# Fitting a minibinder to the loops and helix of a ferredoxin domain

The binder covers a stretch of loops and a neighbouring helix on a 2Fe-2S ferredoxin-type domain-containing protein from Cyanophyceae. The loops offer cysteines, exposed backbone and hydrophobic side chains, and the helix adds an oily patch. The binder, 92 residues long, meets this surface with its first, third and fourth helices.

Target sequence: MNKKLCKISFEQNYPDIHLNKNDNLSEYLTIQNSPILFGCRTGICGTCLVSIKGDIPPPSEEEKEILEIFAPENPQARLACQIQLTNDIEISPLT

Starting binder: QSRRERRERYVRRIKRIIKEKLPKLERKYKKNPTPNTPIVFYYIDIIKYLLDNFDDPEIYALAHSIAELLENGDFEQAKAIFKKLMKLVASQ

Predicted structure:
Amino acid sequence: MNKKLCKISFEQNYPDIHLNKNDNLSEYLTIQNSPILFGCRTGICGTCLVSIKGDIPPPSEEEKEILEIFAPENPQARLACQIQLTNDIEISPLT
Amino acid sequence: QSRRERRERYVRRIKRIIKEKLPKLERKYKKNPTPNTPIVFYYIDIIKYLLDNFDDPEIYALAHSIAELLENGDFEQAKAIFKKLMKLVASQ
Repeated sequence: MNKKLCKISFEQNYPDIHLNKNDNLSEYLTIQNSPILFGCRTGICGTCLVSIKGDIPPPSEEEKEILEIFAPENPQARLACQIQLTNDIEISPLT
Repeated sequence: QSRRERRERYVRRIKRIIKEKLPKLERKYKKNPTPNTPIVFYYIDIIKYLLDNFDDPEIYALAHSIAELLENGDFEQAKAIFKKLMKLVASQ
């Protein structure tokens, strides 16, 4: 069961965070423990826009429409509130 | 669709959502005042001003986020996003 926890790493000087697979980042990442701001529950805002590296499911078509507005032509861009956390990731804010 | 058209459509969608939400927030905080009621009305007044004076998707996205956070009672994040919004507006 050593891969049940996923490590979230930040490029900015924040300690790594360990979460369960499929935990929602917006429920655990705070102003105190991460550089990421979360604004909405519906994934239509660009507030949680991040650059992300990791083996995780691709964005939905709905998320892609938002990404085309705020981060066109950026293959690493994701909305952090829409991430399905299935593996270790490295994230940093784009805004 | 062009990038300009996608951005304009987003702005129209978000404006509609915010305009529907703000009166509900005002009623909620008038009916049951809390220590946070004054800051809620201050943010609402700023958001109304922004909707009348800007058409920028980034500004509207941050304004929408503030309205959502106020609805959920998350004033710490609302304040952080408000600071970011004001910096963005000032850079225009």

All structures and effects described here are computed predictions, unverified by measurement. Each mutant carries replacements in the binder and is compared with the template, the best design up to that point.

## The rim of the interface

The first mutant changes arginine 3 to isoleucine, arginine 7 to phenylalanine and histidine 64 to methionine. Its predicted grip on the target loosens. Position 3 loses its hold on target Pro72, and Phe7 leans on target Ile69 where the arginine hydrogen bonds to that residue's backbone. Met64 keeps the histidine's contacts with target Cys40 and Ile44. The losses in helix 1 may be responsible, but no replacement is isolated.

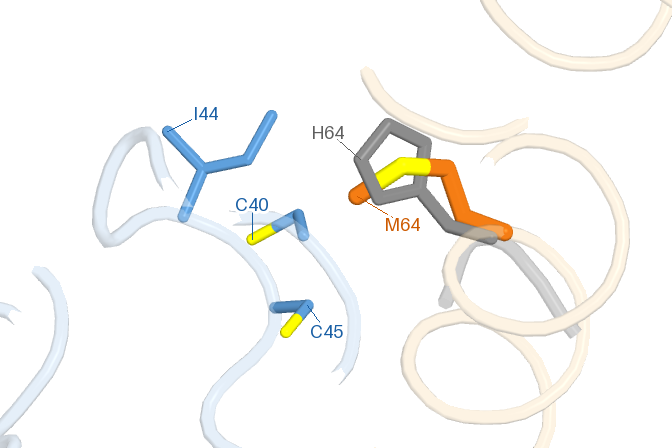
Histidine 64 to methionine beside target Cys40, Ile44 and Cys45, with the old side chain gray, the new one orange and target residues blue. Each close-up shows one of several predicted models, with close polar atoms joined by dashes; a bond that most other predictions lack is treated as absent in the text.

With lysine 84 to valine, predicted binding holds. The lysine rests against and hydrogen bonds to Thr95, the target's last residue, whereas valine only grazes target Leu37. Bonds to an exposed chain end probably contribute little. With no gain, the template keeps Lys84.

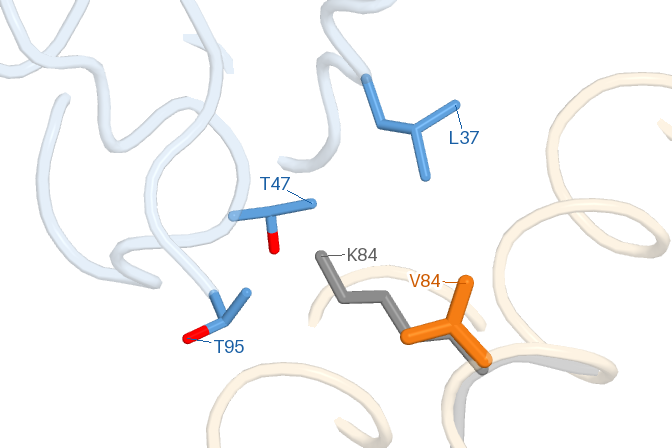
Lysine 84 to valine, with target Leu37, Thr47 and Thr95.

## Helices 3 and 4 against the target loops

Carrying proline 57 to leucine, serine 65 to glutamate and lysine 84 to valine, the binder is expected to bind much less readily. The model cannot place it reliably, so its contacts are unknown. In the template, Pro57 touches target Phe70, and Ser65 sits against target Gly39 and hydrogen bonds to target Thr47. Since Val84 is tolerated alone, a plausible suspect is the long, charged glutamate in the serine's close quarters.

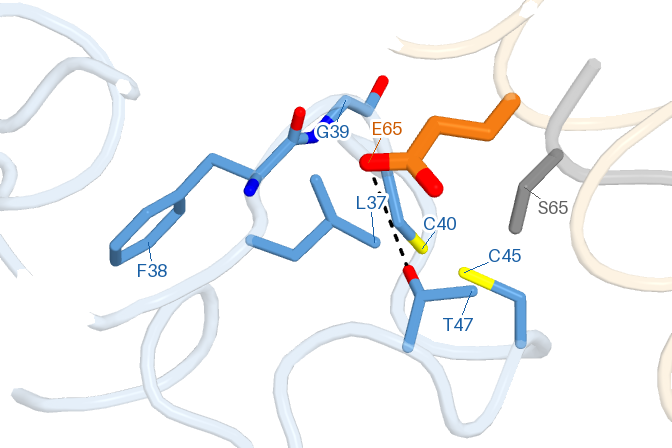
Serine 65 to glutamate, with target Phe38, Gly39, Cys40, Cys45 and Thr47.

The next mutant combines proline 57 to leucine, glutamine 77 to tyrosine and isoleucine 81 to tryptophan. Its modelled grip neither tightens nor loosens. Leu57 reaches target Ile69 as well as Phe70. Tyr77 spreads over target Ile31, Leu37, Phe38 and Arg41 and bonds to the Leu29 backbone. Trp81 keeps the contacts with target Leu37 and Thr47 and supplies the Phe38 backbone bond in place of Gln77.

Losses at binder Arg7, Glu58 and Ala61 may offset these gains, and the template stays. Leu57 is evidently tolerable here, which adds to the suspicion of Glu65.

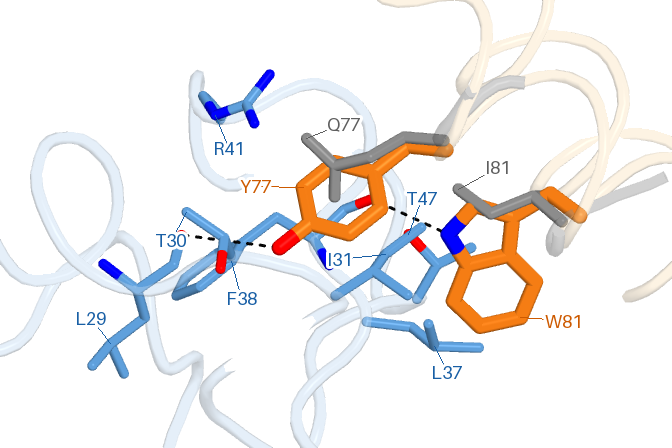
Glutamine 77 to tyrosine and isoleucine 81 to tryptophan, with target Leu29, Ile31, Leu37, Phe38, Arg41 and Thr47.

## Helix 1 and the patch around target Ile44

With tyrosine 10 to valine, glutamate 58 to tyrosine and asparagine 72 to tryptophan, predicted binding worsens sharply. No dependable arrangement of the complex emerges. The template's Tyr10 lies against target Ile44, Ile66, Ile69 and Phe70 and hydrogen bonds to the Ile44 backbone, a job for which valine seems too short. Added bulk at position 58, by target Phe70, or at 72, by target Arg41, could also contribute.

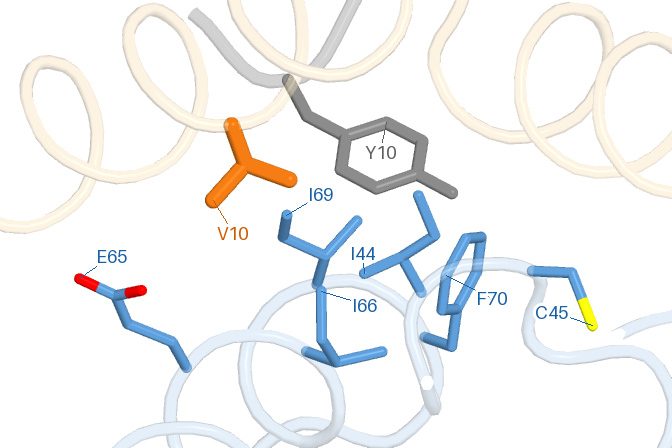
Tyrosine 10 to valine, with target Ile44, Cys45, Ile66, Ile69 and Phe70.

Given tyrosine 10 to glutamate alone, the binder is predicted to bind far less readily. Again its position is uncertain. A carboxylate is costly to bury among isoleucines and a phenylalanine, and it cannot donate a hydrogen bond as the tyrosine hydroxyl can.

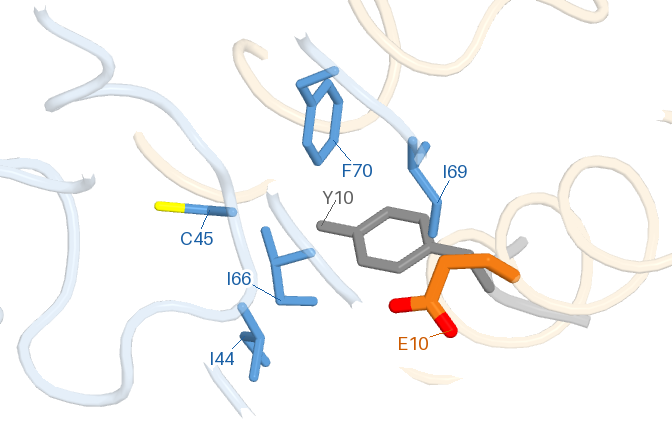
Tyrosine 10 to glutamate, with target Ile44, Ile66, Ile69 and Phe70.

For tyrosine 10 to tryptophan, the computed grip loosens. The indole keeps the bond to the target's Ile44 backbone and still touches Ile69 and Phe70, but no longer nestles against Ile44 or Ile66. Binder Arg7, Glu58 and Ala61 also lose contacts, suggesting that the larger ring fits this patch less well. Tyr10 stays.

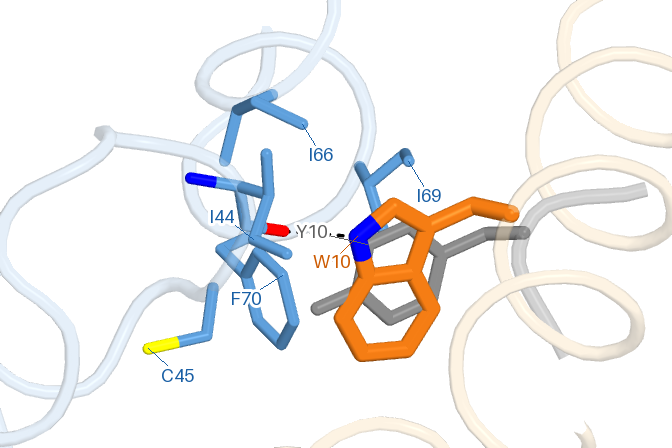
Tyrosine 10 to tryptophan, with target Ile44, Ile66, Ile69 and Phe70.

## Helix 3 along the cysteine loop

With leucine 69 to asparagine, predicted binding improves. Leucine simply rests on target Gly39, while the asparagine amide hydrogen bonds to the backbone of target Phe38. Binder Leu62 also gains contact with target Thr47, and Gln77 with target Phe38. Exposed loop backbone seems to suit a polar partner here. This mutant becomes the template.

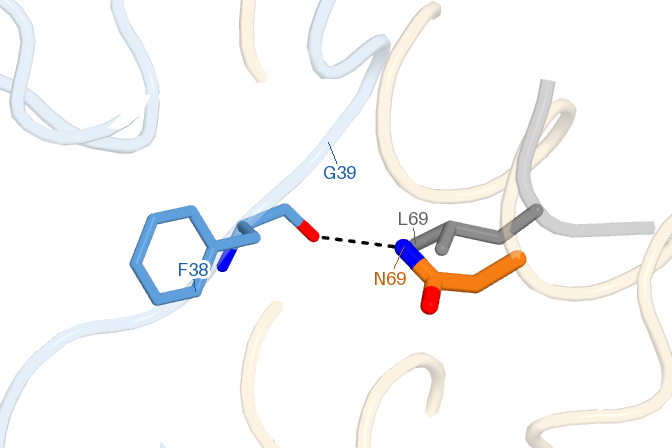
Leucine 69 to asparagine, with target Phe38 and Gly39.

Bearing arginine 6 to asparagine, alanine 61 to leucine and glutamate 68 to glutamine, the binder is expected to bind much less readily. The model finds no trustworthy placement. In the template, Arg6 only brushes the target helix, Glu68 lies on target Gly39 and Cys40, and Ala61 already touches target Cys45 and Phe70. Crowding by Leu61 is a reasonable guess, though it is not tested alone.

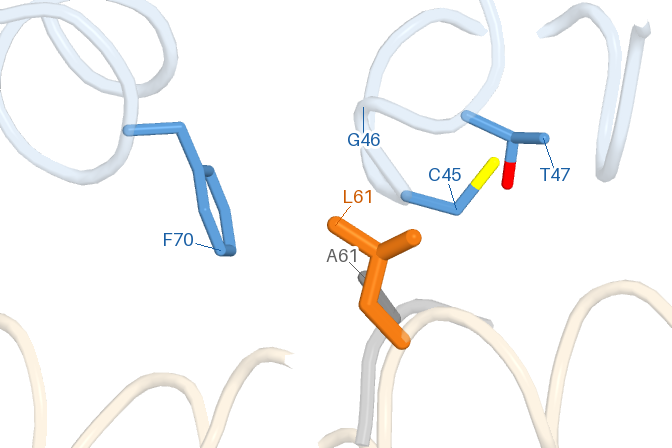
Alanine 61 to leucine, with target Cys45, Gly46, Thr47 and Phe70.

For alanine 61 to glycine, the predicted grip tightens. Glycine gives up the methyl group's contacts and only skims target Cys45 and Thr47, while binder Glu76 loses contact with target Ile31. The contacts do not explain the gain; perhaps the missing methyl lets the helix sit more comfortably against the loop. Gly61 joins Asn69 in the template.

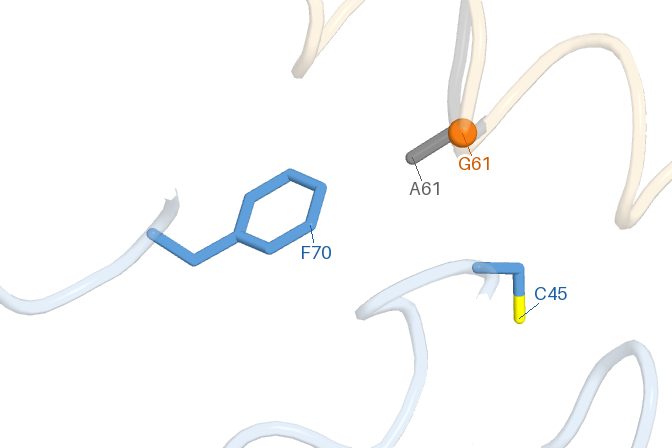
Alanine 61 to glycine, with target Cys45 and Phe70.

## The surroundings of target Ile44 and Thr47

With tyrosine 10 to alanine, leucine 62 to tyrosine and isoleucine 81 to threonine, modelled binding worsens greatly. The complex has no reliable structure. Alanine removes the ring and hydroxyl facing target Ile44. Tyr62 adds bulk beside target Thr47, and Thr81 offers less hydrophobic surface to target Leu37 and Thr47. Their shares of the loss cannot be separated.

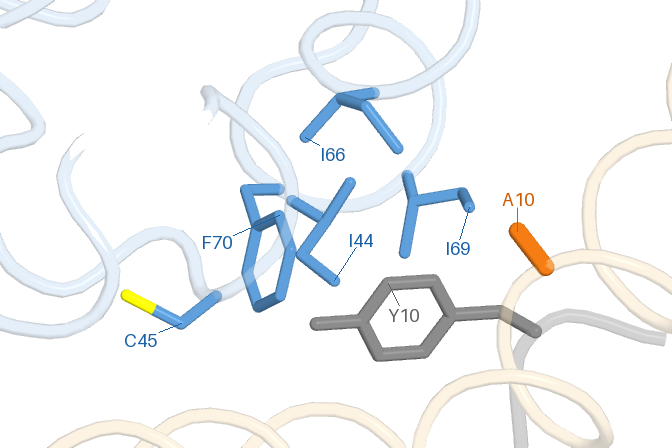
Tyrosine 10 to alanine, laid onto the earlier design's pose, with target Ile44, Ile66, Ile69 and Phe70.

Changed from tyrosine 10 to glutamine, the binder is predicted to bind less readily. The amide preserves the bond to the target's Ile44 backbone, but of the hydrophobic patch it covers only Ile69. Binder Ile14 slips off target Ile44, and new contacts from Arg3, Arg13 and His64 apparently do not compensate.

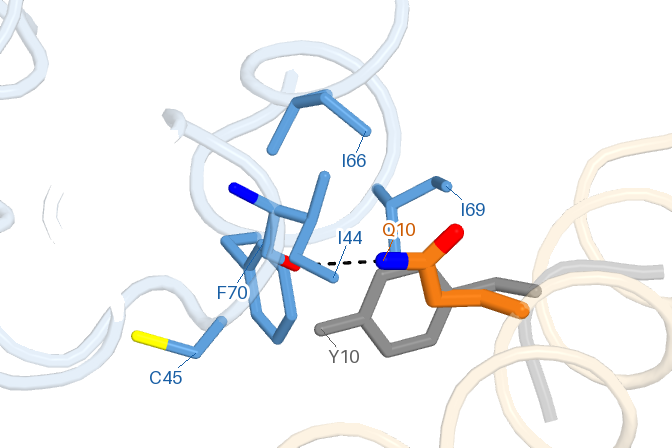
Tyrosine 10 to glutamine, with target Ile44, Ile66, Ile69 and Phe70.

For tyrosine 10 to methionine, the computed grip loosens markedly. Methionine also reaches only target Ile69, and it lacks the backbone bond. Binder Ile14 and Pro57 lose target Ile44 and Phe70, respectively. Comparison with glutamine and tryptophan suggests that the hydrogen bond limits the damage, while tyrosine does best by pairing it with a well-fitted ring. The template keeps Tyr10.

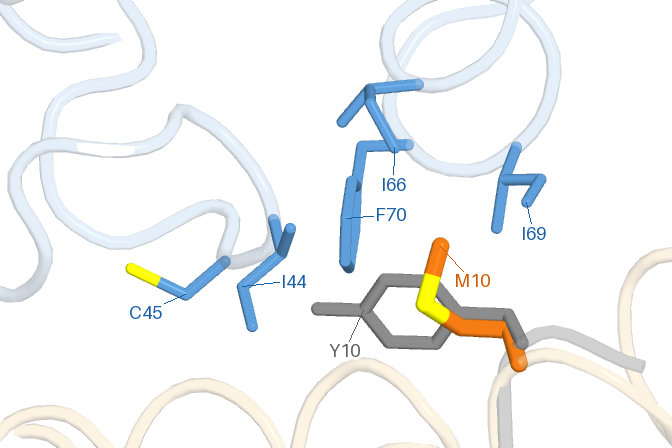
Tyrosine 10 to methionine, with target Ile44, Ile66, Ile69 and Phe70.

## The loop from target Ile31 to Arg41

With serine 65 to glycine, glutamate 68 to serine and glutamine 77 to methionine, predicted binding improves. Gly65 surrenders the hydrogen bond to target Thr47 and lies lightly along the loop, while Ser68 still touches target Cys40. Met77 trades the bond to the target's Phe38 backbone for hydrophobic contact with Ile31, Leu37 and Phe38.

Binder His64 gains target Cys40 and Cys45, and Asn69 adds a bond to target Arg41, although Ala80 loses target Leu37. Smaller side chains may let helix 3 settle closer, but the credit belongs to the set. All three replacements enter the template.

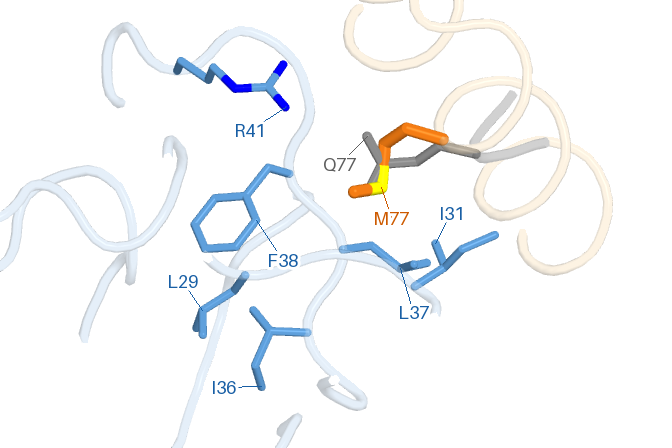
Glutamine 77 to methionine, with target Ile31, Leu37, Phe38 and Arg41.

Carrying isoleucine 14 to methionine, tyrosine 60 to methionine and methionine 77 to glutamine, the binder is expected to bind about as before. Met14 touches target Ile44 as isoleucine does, and neither residue at 60 holds a lasting contact. Gln77 recovers its bond to the target's Phe38 backbone but leaves Ile31 and Leu37, the latter now touched by binder Ala80. This hints that Met77 is not essential to the preceding gain. The template is unchanged.

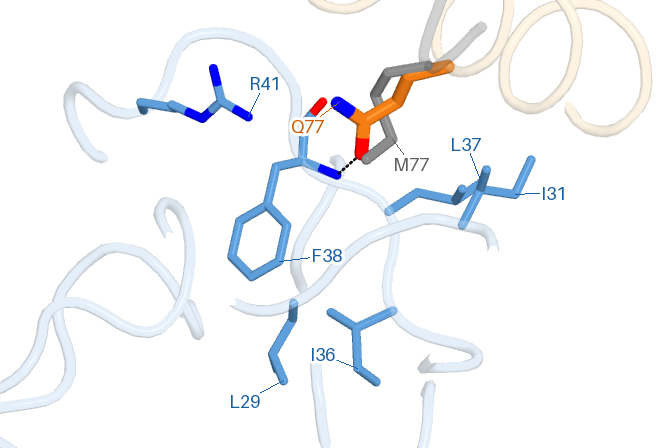
Methionine 77 to glutamine, with target Ile31, Leu37, Phe38 and Arg41.

For asparagine 69 to aspartate, the predicted grip is essentially unchanged. The hydrogen bonds to target Phe38 and Arg41 give way to a salt bridge with Arg41, which binder Asp74 also joins, while binder Ile14 loses target Ile44. The exchange appears roughly even, and Asn69 stays.

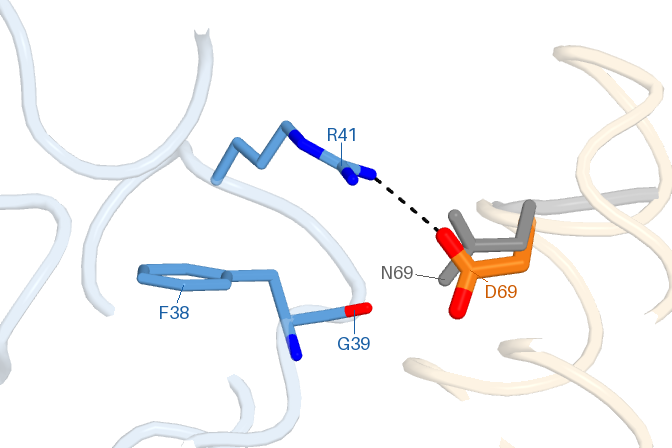
Asparagine 69 to aspartate, with target Phe38, Gly39 and Arg41.

With glutamate 76 to aspartate, modelled binding holds. Glutamate only grazes target Ile31, and aspartate only grazes target Ile31 and Gln32. Shortening such a peripheral side chain probably changes little, and the template keeps Glu76.

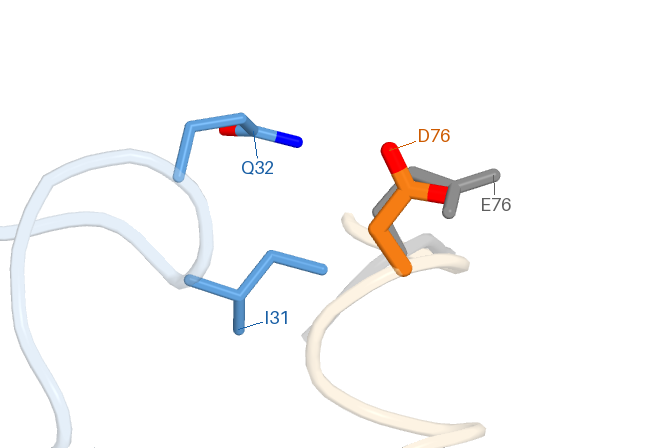
Glutamate 76 to aspartate, with target Ile31 and Gln32.

## The interface as a whole

The best design carries alanine 61 to glycine, serine 65 to glycine, glutamate 68 to serine, leucine 69 to asparagine and glutamine 77 to methionine. It is predicted to bind far better than the starting binder, and its interface is modelled with confidence.

Final binder: QSRRERRERYVRRIKRIIKEKLPKLERKYKKNPTPNTPIVFYYIDIIKYLLDNFDDPEIYGLAHGIASNLENGDFEMAKAIFKKLMKLVASQ

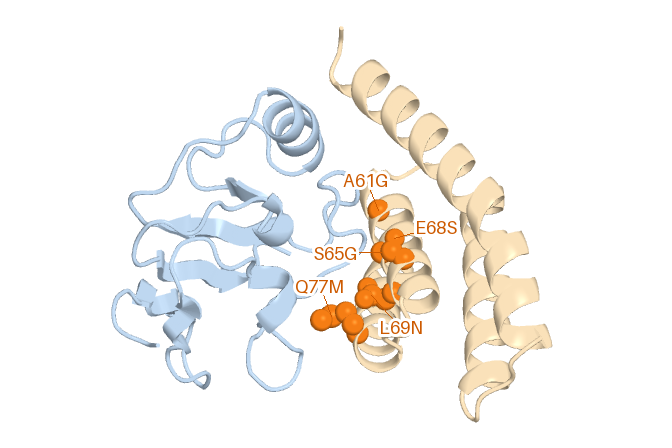
The whole final complex, with the target pale blue, the binder pale orange and side chains that differ from the start as orange spheres.

The predictions favor tyrosine at binder position 10, covering target Ile44, Ile66, Ile69 and Phe70 while hydrogen bonding to the loop backbone. Along helix 3 they favor small residues: glycine at 61 and, on evidence from a combined mutant, glycine at 65 and serine at 68. Position 69 suits asparagine or aspartate, which can engage the target's Phe38 backbone or Arg41.

Hydrophobic side chains at binder positions 14, 62 and 81 supply supporting contacts with target Ile44, Thr47 and Leu37. Position 77 accepts methionine or glutamine against target Phe38, and positions 76 and 84 tolerate the replacements tried. The predictions argue against replacing Tyr10, especially with a side chain that cannot donate its hydrogen bond, and more tentatively against bulk at 61 or a long, charged side chain at 65.